Substitutions in a nanobody against a YwpF-like protein

The starting design is a nanobody (VHH) modelled against a YwpF-like protein from Priestia koreensis, or possibly one domain of it.

Target: MKTFKLVALTVVVGEENENRHPIELLDGLIINQEDGENHWTIEALVESKYVELFQELDQEKQPFTIQATITKSSNDPATFKVSVAKITVFEHTVSILLDGILLARKLSIAETILEDLISRGLEGEQLLEHFKERIHYKTIPHSK

Starting nanobody: EVQLVESGGGLVQAGGSLRLSCVASGIIIEKTILAWYRQPPGNERDWVATIFSRTPLYADSVKGRFTVSRDNAKNTLYLQMNSLEPEDTATYYCWDFKRNIWGQGTLVTVSS

Here is the predicted structure of the unmutated complex.
Amino acid sequence: MKTFKLVALTVVVGEENENRHPIELLDGLIINQEDGENHWTIEALVESKYVELFQELDQEKQPFTIQATITKSSNDPATFKVSVAKITVFEHTVSILLDGILLARKLSIAETILEDLISRGLEGEQLLEHFKERIHYKTIPHSK
Amino acid sequence: EVQLVESGGGLVQAGGSLRLSCVASGIIIEKTILAWYRQPPGNERDWVATIFSRTPLYADSVKGRFTVSRDNAKNTLYLQMNSLEPEDTATYYCWDFKRNIWGQGTLVTVSS
């Protein structure tokens, strides 16, 4: 297991990471479990005014997307799919424990399309046909 | 059917003030996490402020100048903007955090 400094945390909502909500950290850690399953743990210490936001994100235990800047502020953010594992309330601060997986940082257009189609359950000939259609659509201007 | 409608944008001189309104229907704003975002011309949408039950959060760039508040009787969220700078020029949007619903936006132009 490897532990890193969590420098910045942003909650991302909506498709394509359009709606970013920065989280003001008092402190933070991010841990690679190194378990072969791509499991990561994020601990964020924040002011107590953030309790309602994370309680809402924890509703129905739905996973959500975050961007985390690790080690130093000049690093590009990494994207994780996480859920709330624990909310610990102290007098003026709250510890938020998130569990999840690191998403692939940057995929080519082809890899992004392929990953989407596989996640929808397509395989074999159907996967190939839809992949060709999606690649062709993305590479041709939409003049019509 | 949730709807958010922003208003109060316009042209204002640097150093001036403006108050934006976001009228909500189909939700009760007192029980809803709402936020203000802004999109400067040619740029990505930026977070401005978020209000929970009673505790607001602000982006560093607007702390001390902008104040978010609400009128529960009118189901309306406000953004009071003071000490406006040309960098505050943007379309301002009201946003429902949970439902991912946006208003149509209201344009604020700050002239030097």
């Amino acid at each position: 297991m490897k532990t890193f400094k969590l420098v910045a945390l942003t909650v991302v909502v909506g498709e394509e990471n359009e709606n970013r909500h920065p989280i003001e950290l008092l402190d933070g850690l991010i841990i690679n479990q190194e378990d072969g399953e791509n499991h990561w743990t994020i601990e964020a210490l924040v002011e107590s005014k953030y309790v309602e936001l994370f309680q809402e994100l924890d509703q129905e235990k739905q996973p959500f997307t975050i961007q985390a800047t690790i080690t130093k502020s000049s690093n590009d953010p990494a994207t994780f799919k996480v859920s709330v594992a624990k909310i610990t309330v102290f007098e003026h601060t709250v510890s938020i424990l998130l569990d999840g997986i690191l998403l692939a940082r940057k995929l080519s257009i082809a890899e992004t399309i392929l990953e989407d189609l596989i996640s929808r359950g397509l395989e074999g000939e159907q996967l190939l046909e839809h992949f060709k259609e999606r690649i062709h659509y993305k590479t041709i201007p939409h003049s019509k | 059917e949730v709807q958010l409608v922003e208003s109060g944008g316009g042209l204002v001189q640097a150093g001036g003030s403006l108050r934006l309104s976001c009228v909500a229907s189909g939700i009760i704003i007192e029980k809803t996490i709402l936020a203000w975002y802004r999109q400067p011309p040619g740029n990505e949408r930026d977070w401005v402020a978020t209000i929970f039950s009673r505790t607001p959060l602000y982006a560093d760039s607007v702390k001390g100048r902008f104040t978010v508040s609400r009128d529960n009787a009118k189901n309306t969220l406000y953004l009071q903007m003071n000490s406006l700078e040309p960098e505050d020029t943007a379309t301002y949007y009201c946003w429902d955090f949970k439902r991912n619903i946006w208003g149509q936006g209201t344009l604020v132009t700050v002239s030097s």

Numbering is sequential along each chain, without an antibody scheme. The binder's CDR1 and CDR2 lie against a target helix bearing Lys49, Tyr50, Glu52, Leu53, Glu56 and Leu57. Its framework meets the strand running from target Asn19 to Pro22, while CDR3 touches both helix and strands. All structures and outcomes here come from evaluating computer-generated interfaces, with nothing measured. Each mutant is built on and compared with the template, the best design so far.

1. Is the p.Thr50Tyr mutant a better binder than the template? Prediction: No, it is a poorer one. In CDR2, Thr50 packs against target His21 and hydrogen-bonds to it. Tyrosine keeps a hydroxyl but carries it on a long ring, probably too bulky here, and the mutant finds no reliable pose.

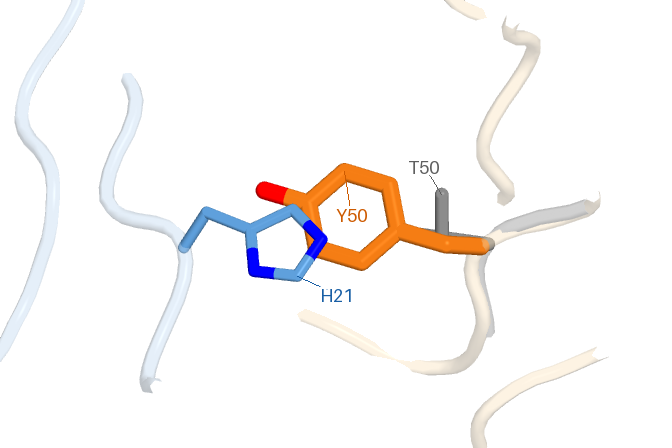
p.Thr50Tyr laid onto the template's pose near His21, with the old side chain gray, the new one orange and target residues blue. Dashes in these pictures mark polar contacts in a single prediction; some don't hold up in repeat predictions, and the text doesn't count them.

2. Is p.Ser53Arg a help, a hindrance or neither for binding? Prediction: A hindrance. CDR2's Ser53 hydrogen-bonds to target Glu52 through both backbone and side chain. Arginine offers a complementary charge, yet its placement is uncertain, suggesting that a short hydrogen bond suits this spot better.

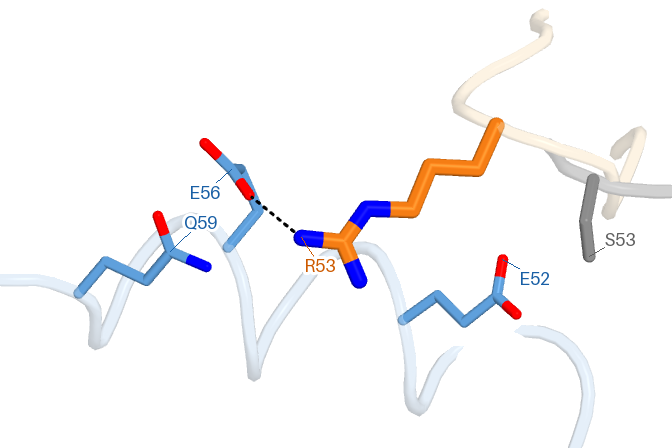
p.Ser53Arg beside target Glu52, Glu56 and Gln59.

3. What happens to binding when the nanobody carries p.Lys98His? Prediction: It probably deteriorates. Lys98 in CDR3 forms a salt bridge with target Glu56. Histidine, shorter and mostly uncharged, would struggle to replace that bridge, and no convincing complex emerges.

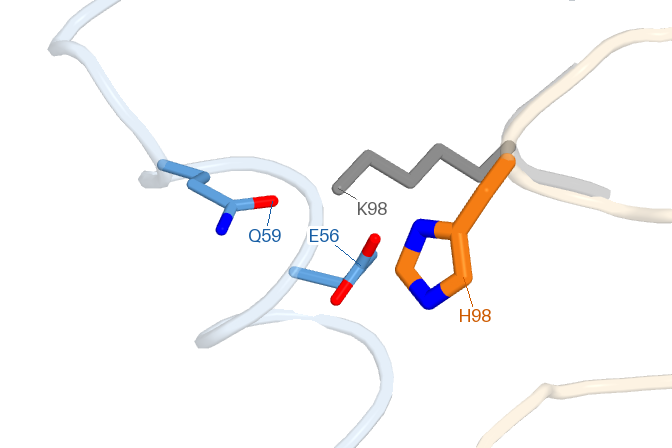
p.Lys98His laid onto the template's pose near target Glu56 and Gln59.

4. How does binding shift, if at all, with p.Pro56Met? Prediction: It shifts downward. Pro56 in CDR2 only grazes target Lys49, so contacts hardly explain the mutant's unsettled pose. Proline's rigidity may help position the neighbouring binder residues.

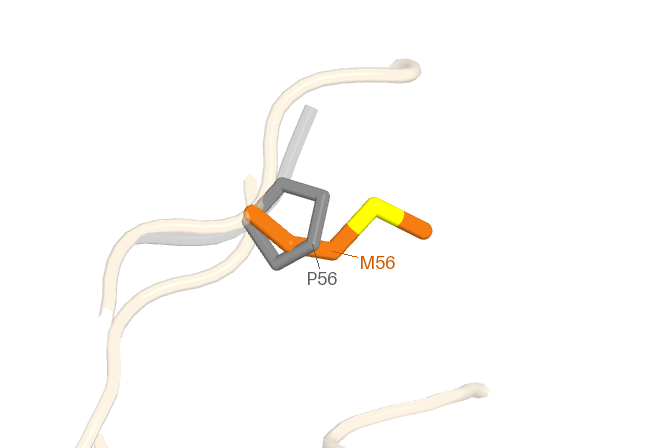
p.Pro56Met laid onto the template's pose, with no target residue close enough to draw.

5. After p.Lys98Arg, how well does the nanobody bind? Prediction: Probably better than before. Arginine keeps lysine's salt bridge to target Glu56, packs against that residue and adds a hydrogen bond to target Gln59. Its broad, charged tip can serve several partners at once, which likely explains the gain. This mutant becomes the template.

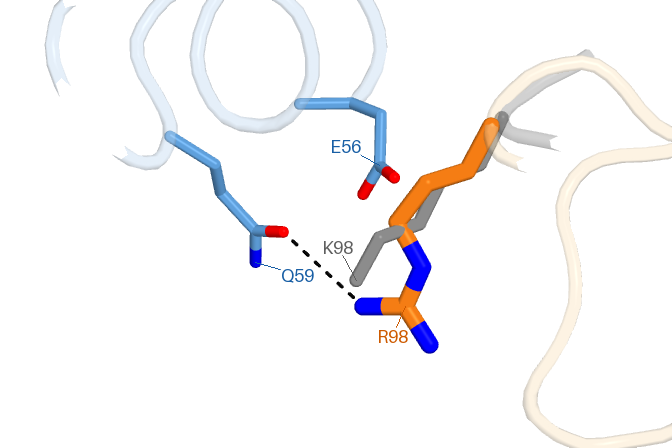
p.Lys98Arg beside target Glu56 and Gln59.

6. Does p.Leu57Arg make a better binder than the template? Prediction: No, a far poorer one. CDR2's Leu57 rests against target Lys49 and Tyr50. Arginine would bring positive charge next to that lysine and disturb the nonpolar packing, a plausible reason why no dependable pose is found.

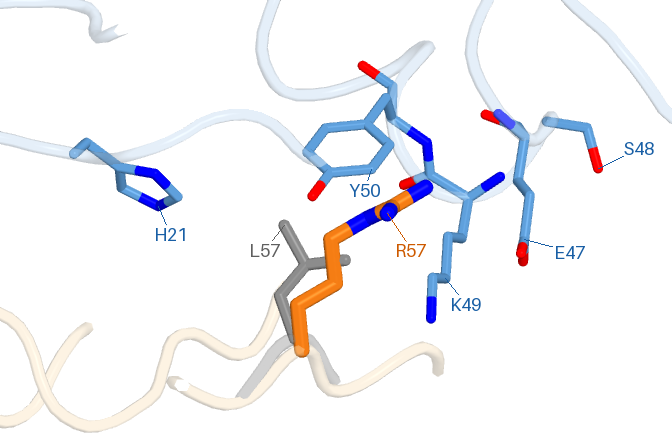
p.Leu57Arg laid onto the template's pose near target His21, Lys49 and Tyr50.

7. What is the verdict on p.Thr55Val: help, hindrance or neither? Prediction: A major hindrance. Thr55 in CDR2 packs against target Lys49. Valine is nearly the same shape, so packing alone does not explain why the pose becomes doubtful. The lost hydroxyl may support the loop or suit its polar surroundings.

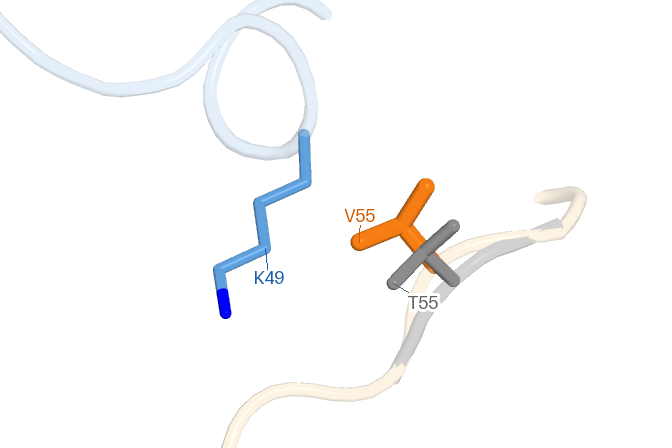
p.Thr55Val laid onto the template's pose near target Lys49.

8. What becomes of binding with p.Asn100Gly? Prediction: It probably weakens. In this template, CDR3's Asn100 only brushes target Gly14 and Asn19, so there is little contact to lose. The mutant cannot be placed with confidence, perhaps because glycine loosens the loop.

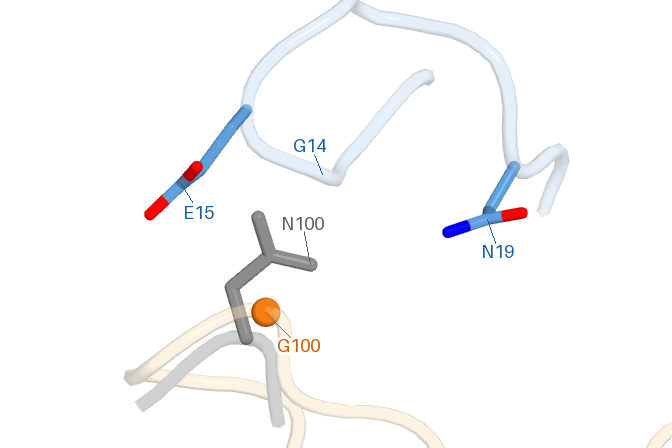
p.Asn100Gly beside target Gly14, Glu15 and Asn19.

9. Which way, if any, does p.Arg98Gln move binding? Prediction: Sharply downward. Arg98 bridges to target Glu56 and hydrogen-bonds to target Gln59. Glutamine can form hydrogen bonds but has no charge, and yields no trustworthy pose. As with histidine, the missing salt bridge is the likely cause.

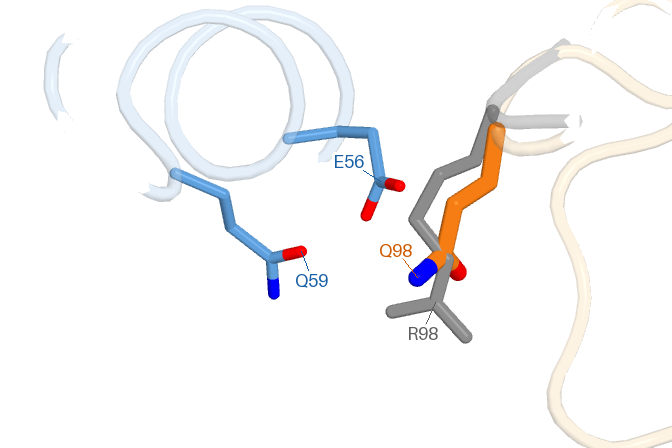
p.Arg98Gln laid onto the template's pose near target Glu56 and Gln59.

10. How well does the p.Leu57Phe mutant bind? Prediction: Probably much less well than the template. Phenylalanine is hydrophobic, like the leucine lying against target Lys49 and Tyr50, yet the complex is poorly defined. Shape evidently matters too, and a rigid, flat ring may not fit.

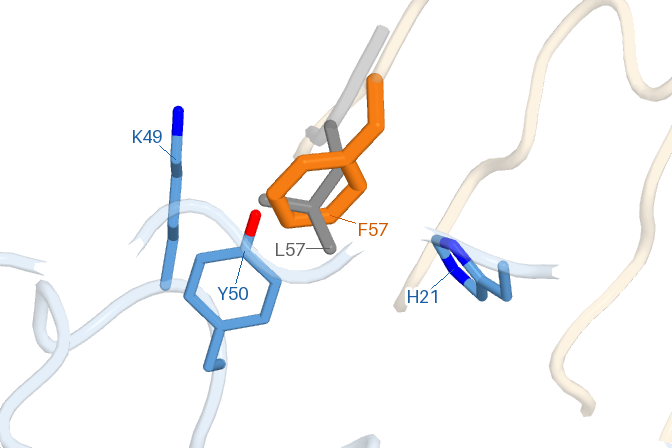
p.Leu57Phe beside target His21, Lys49 and Tyr50.

11. Is the p.Leu57Tyr version a better binder? Prediction: No, it is much poorer. Tyrosine could in principle stack on target Tyr50 or hydrogen-bond to target Lys49, but no firm pose replaces leucine's packing on them. It probably shares phenylalanine's difficulty with shape.

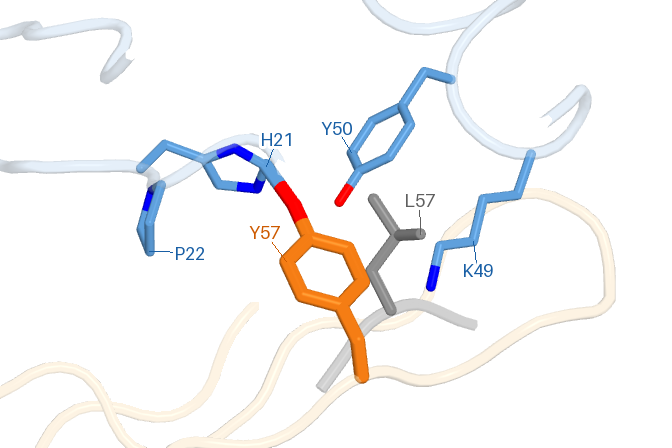
p.Leu57Tyr beside target His21, Pro22, Lys49 and Tyr50.

12. Does p.Phe52Ala help, hinder or do neither? Prediction: It helps. CDR2's Phe52 packs on target Glu52 and Leu53, whereas alanine touches only Glu52. Binder Arg54 gains a backbone hydrogen bond to that glutamate, so removing the ring may let the loop settle against the helix. There are apparent costs: binder Tyr37 and Phe97 stop packing on target Asn19 and Glu56, respectively, and binder Lys63 approaches the like-charged target Lys49. This mutant becomes the template.

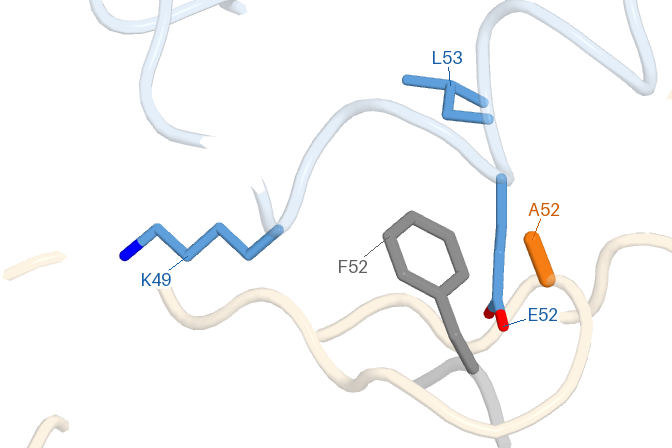
p.Phe52Ala beside target Lys49, Glu52 and Leu53.

13. What happens to binding with p.Arg98Asn? Prediction: It probably deteriorates. Arg98 here forms its salt bridge with target Glu56 and hydrogen-bonds to that residue's backbone and to target Gln59. Asparagine makes no lasting contact with the target, presumably lacking both the reach and the charge.

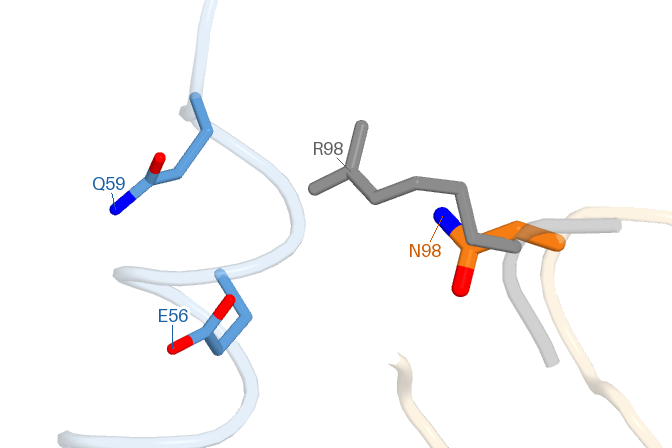
p.Arg98Asn beside target Glu56 and Gln59.

14. Does binding shift with p.Thr50Asn? Prediction: It shifts steeply downward. Asparagine is small and polar, but no credible pose preserves threonine's packing and hydrogen bond with target His21. Taken with tyrosine, this suggests that threonine's particular geometry matters, beyond size or polarity.

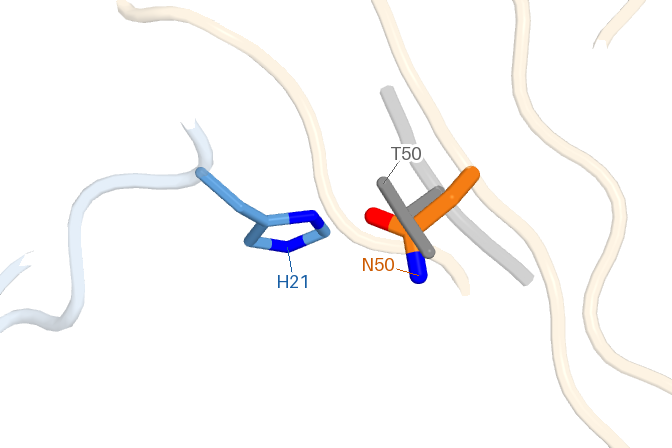
p.Thr50Asn beside target His21.

15. After p.Ile33Tyr, how well does the nanobody bind? Prediction: Probably far less well. Ile33 in CDR1 packs on target Leu53 and Glu56. A stiff aromatic ring may crowd this face of the helix, and the binding arrangement becomes uncertain.

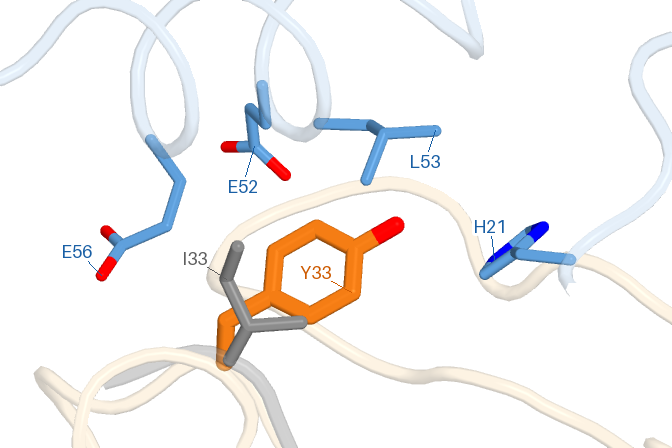
p.Ile33Tyr beside target His21, Glu52, Leu53 and Glu56.

16. Does the p.Leu57Asp mutant outperform the template? Prediction: No, it binds much more poorly. Aspartate might pair with target Lys49, but it sacrifices leucine's nonpolar surface against that residue and target Tyr50, and no stable placement appears. Neither charge seems to substitute for well-fitted packing.

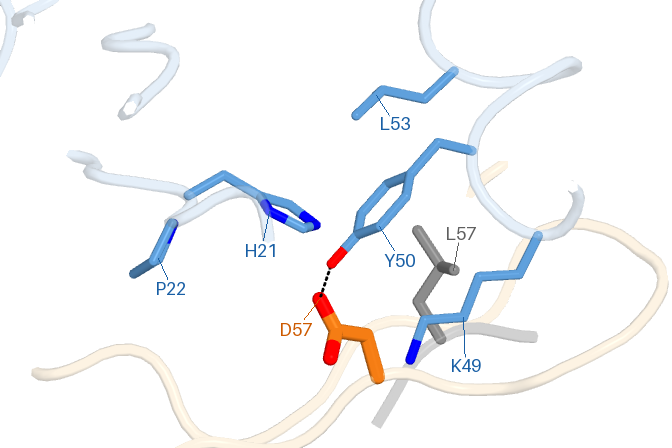
p.Leu57Asp beside target His21, Lys49, Tyr50 and Leu53.

17. Is p.Ile33Met a help, a hindrance or neither? Prediction: A help. Methionine packs on the same target residues as isoleucine, Leu53 and Glu56, so new partners do not explain the gain. Its flexible, unbranched chain may follow the helix more closely than isoleucine or tyrosine can. This mutant becomes the template.

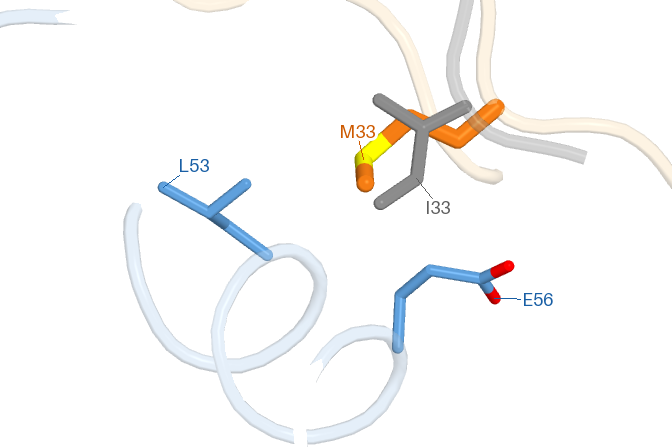
p.Ile33Met beside target Leu53 and Glu56.

18. What does p.Phe97Lys do to binding? Prediction: It probably weakens it greatly. CDR3's Phe97 covers a hydrophobic patch of target Val11, Val13 and Leu57. The mutant adopts a different pose, with lysine packing on target Lys86, Thr88 and Ser95 and hydrogen-bonding to the last two. Burying a charge in the original patch is likely too costly.

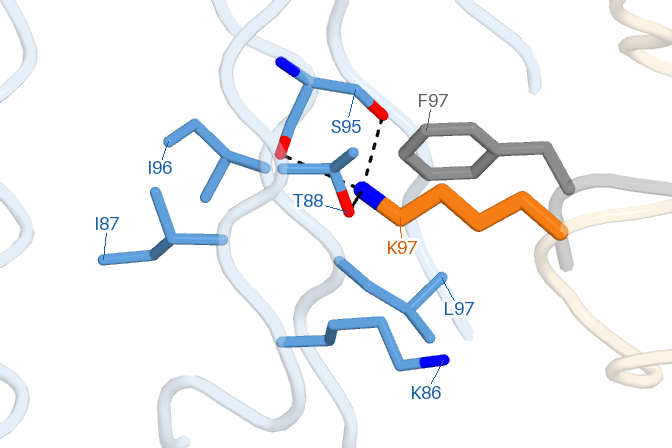
p.Phe97Lys, with the old binder laid onto the new pose, near target Lys86, Thr88 and Ser95.

The best design overall combines p.Ile33Met, p.Phe52Ala and p.Lys98Arg. It is predicted to bind far better than the starting nanobody, although its modelled interface is only moderately confident.

Final nanobody: EVQLVESGGGLVQAGGSLRLSCVASGIIIEKTMLAWYRQPPGNERDWVATIASRTPLYADSVKGRFTVSRDNAKNTLYLQMNSLEPEDTATYYCWDFRRNIWGQGTLVTVSS

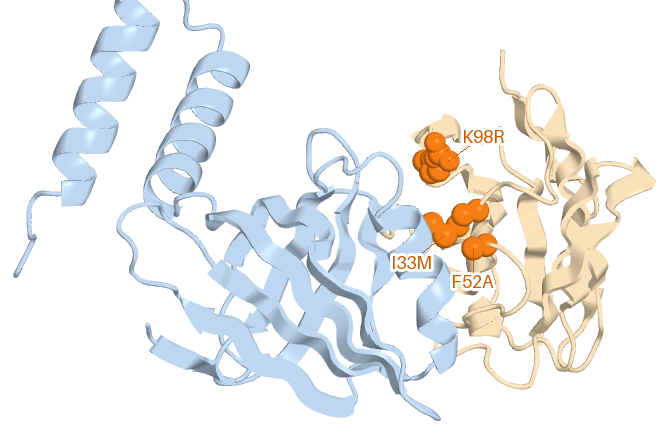
The final complex, with the target pale blue, the binder pale orange and side chains that differ from the start as orange spheres.

What does this target want from a binder? The predictions favor well-fitted nonpolar side chains at three binder positions: Phe97 on target Val11, Val13 and Leu57; flexible Met33 on target Leu53 and Glu56; and Leu57 on target Lys49, Tyr50 and Leu53. They also favor a long, positive side chain at 98, where arginine in the final design bridges to target Glu56 and Glu60 and hydrogen-bonds to Gln59.

Elsewhere in CDR2, they favor small residues: Thr50 against target His21, and Ala52, Ser53 and Thr55 along the helix, with backbone hydrogen bonds to target Glu52. Binder Tyr37, Trp47, Trp95 and Trp102 cover the target's strands and Lys63 pairs with target Glu24, but these positions are untested.

The predictions argue against aromatic rings at binder positions 33, 50, 52 and 57, charges at 57, lysine at 97, arginine at 53 and neutral residues at 98. They also favor keeping Pro56 and Asn100, and warn against even the modest changes of Thr50 to asparagine and Thr55 to valine.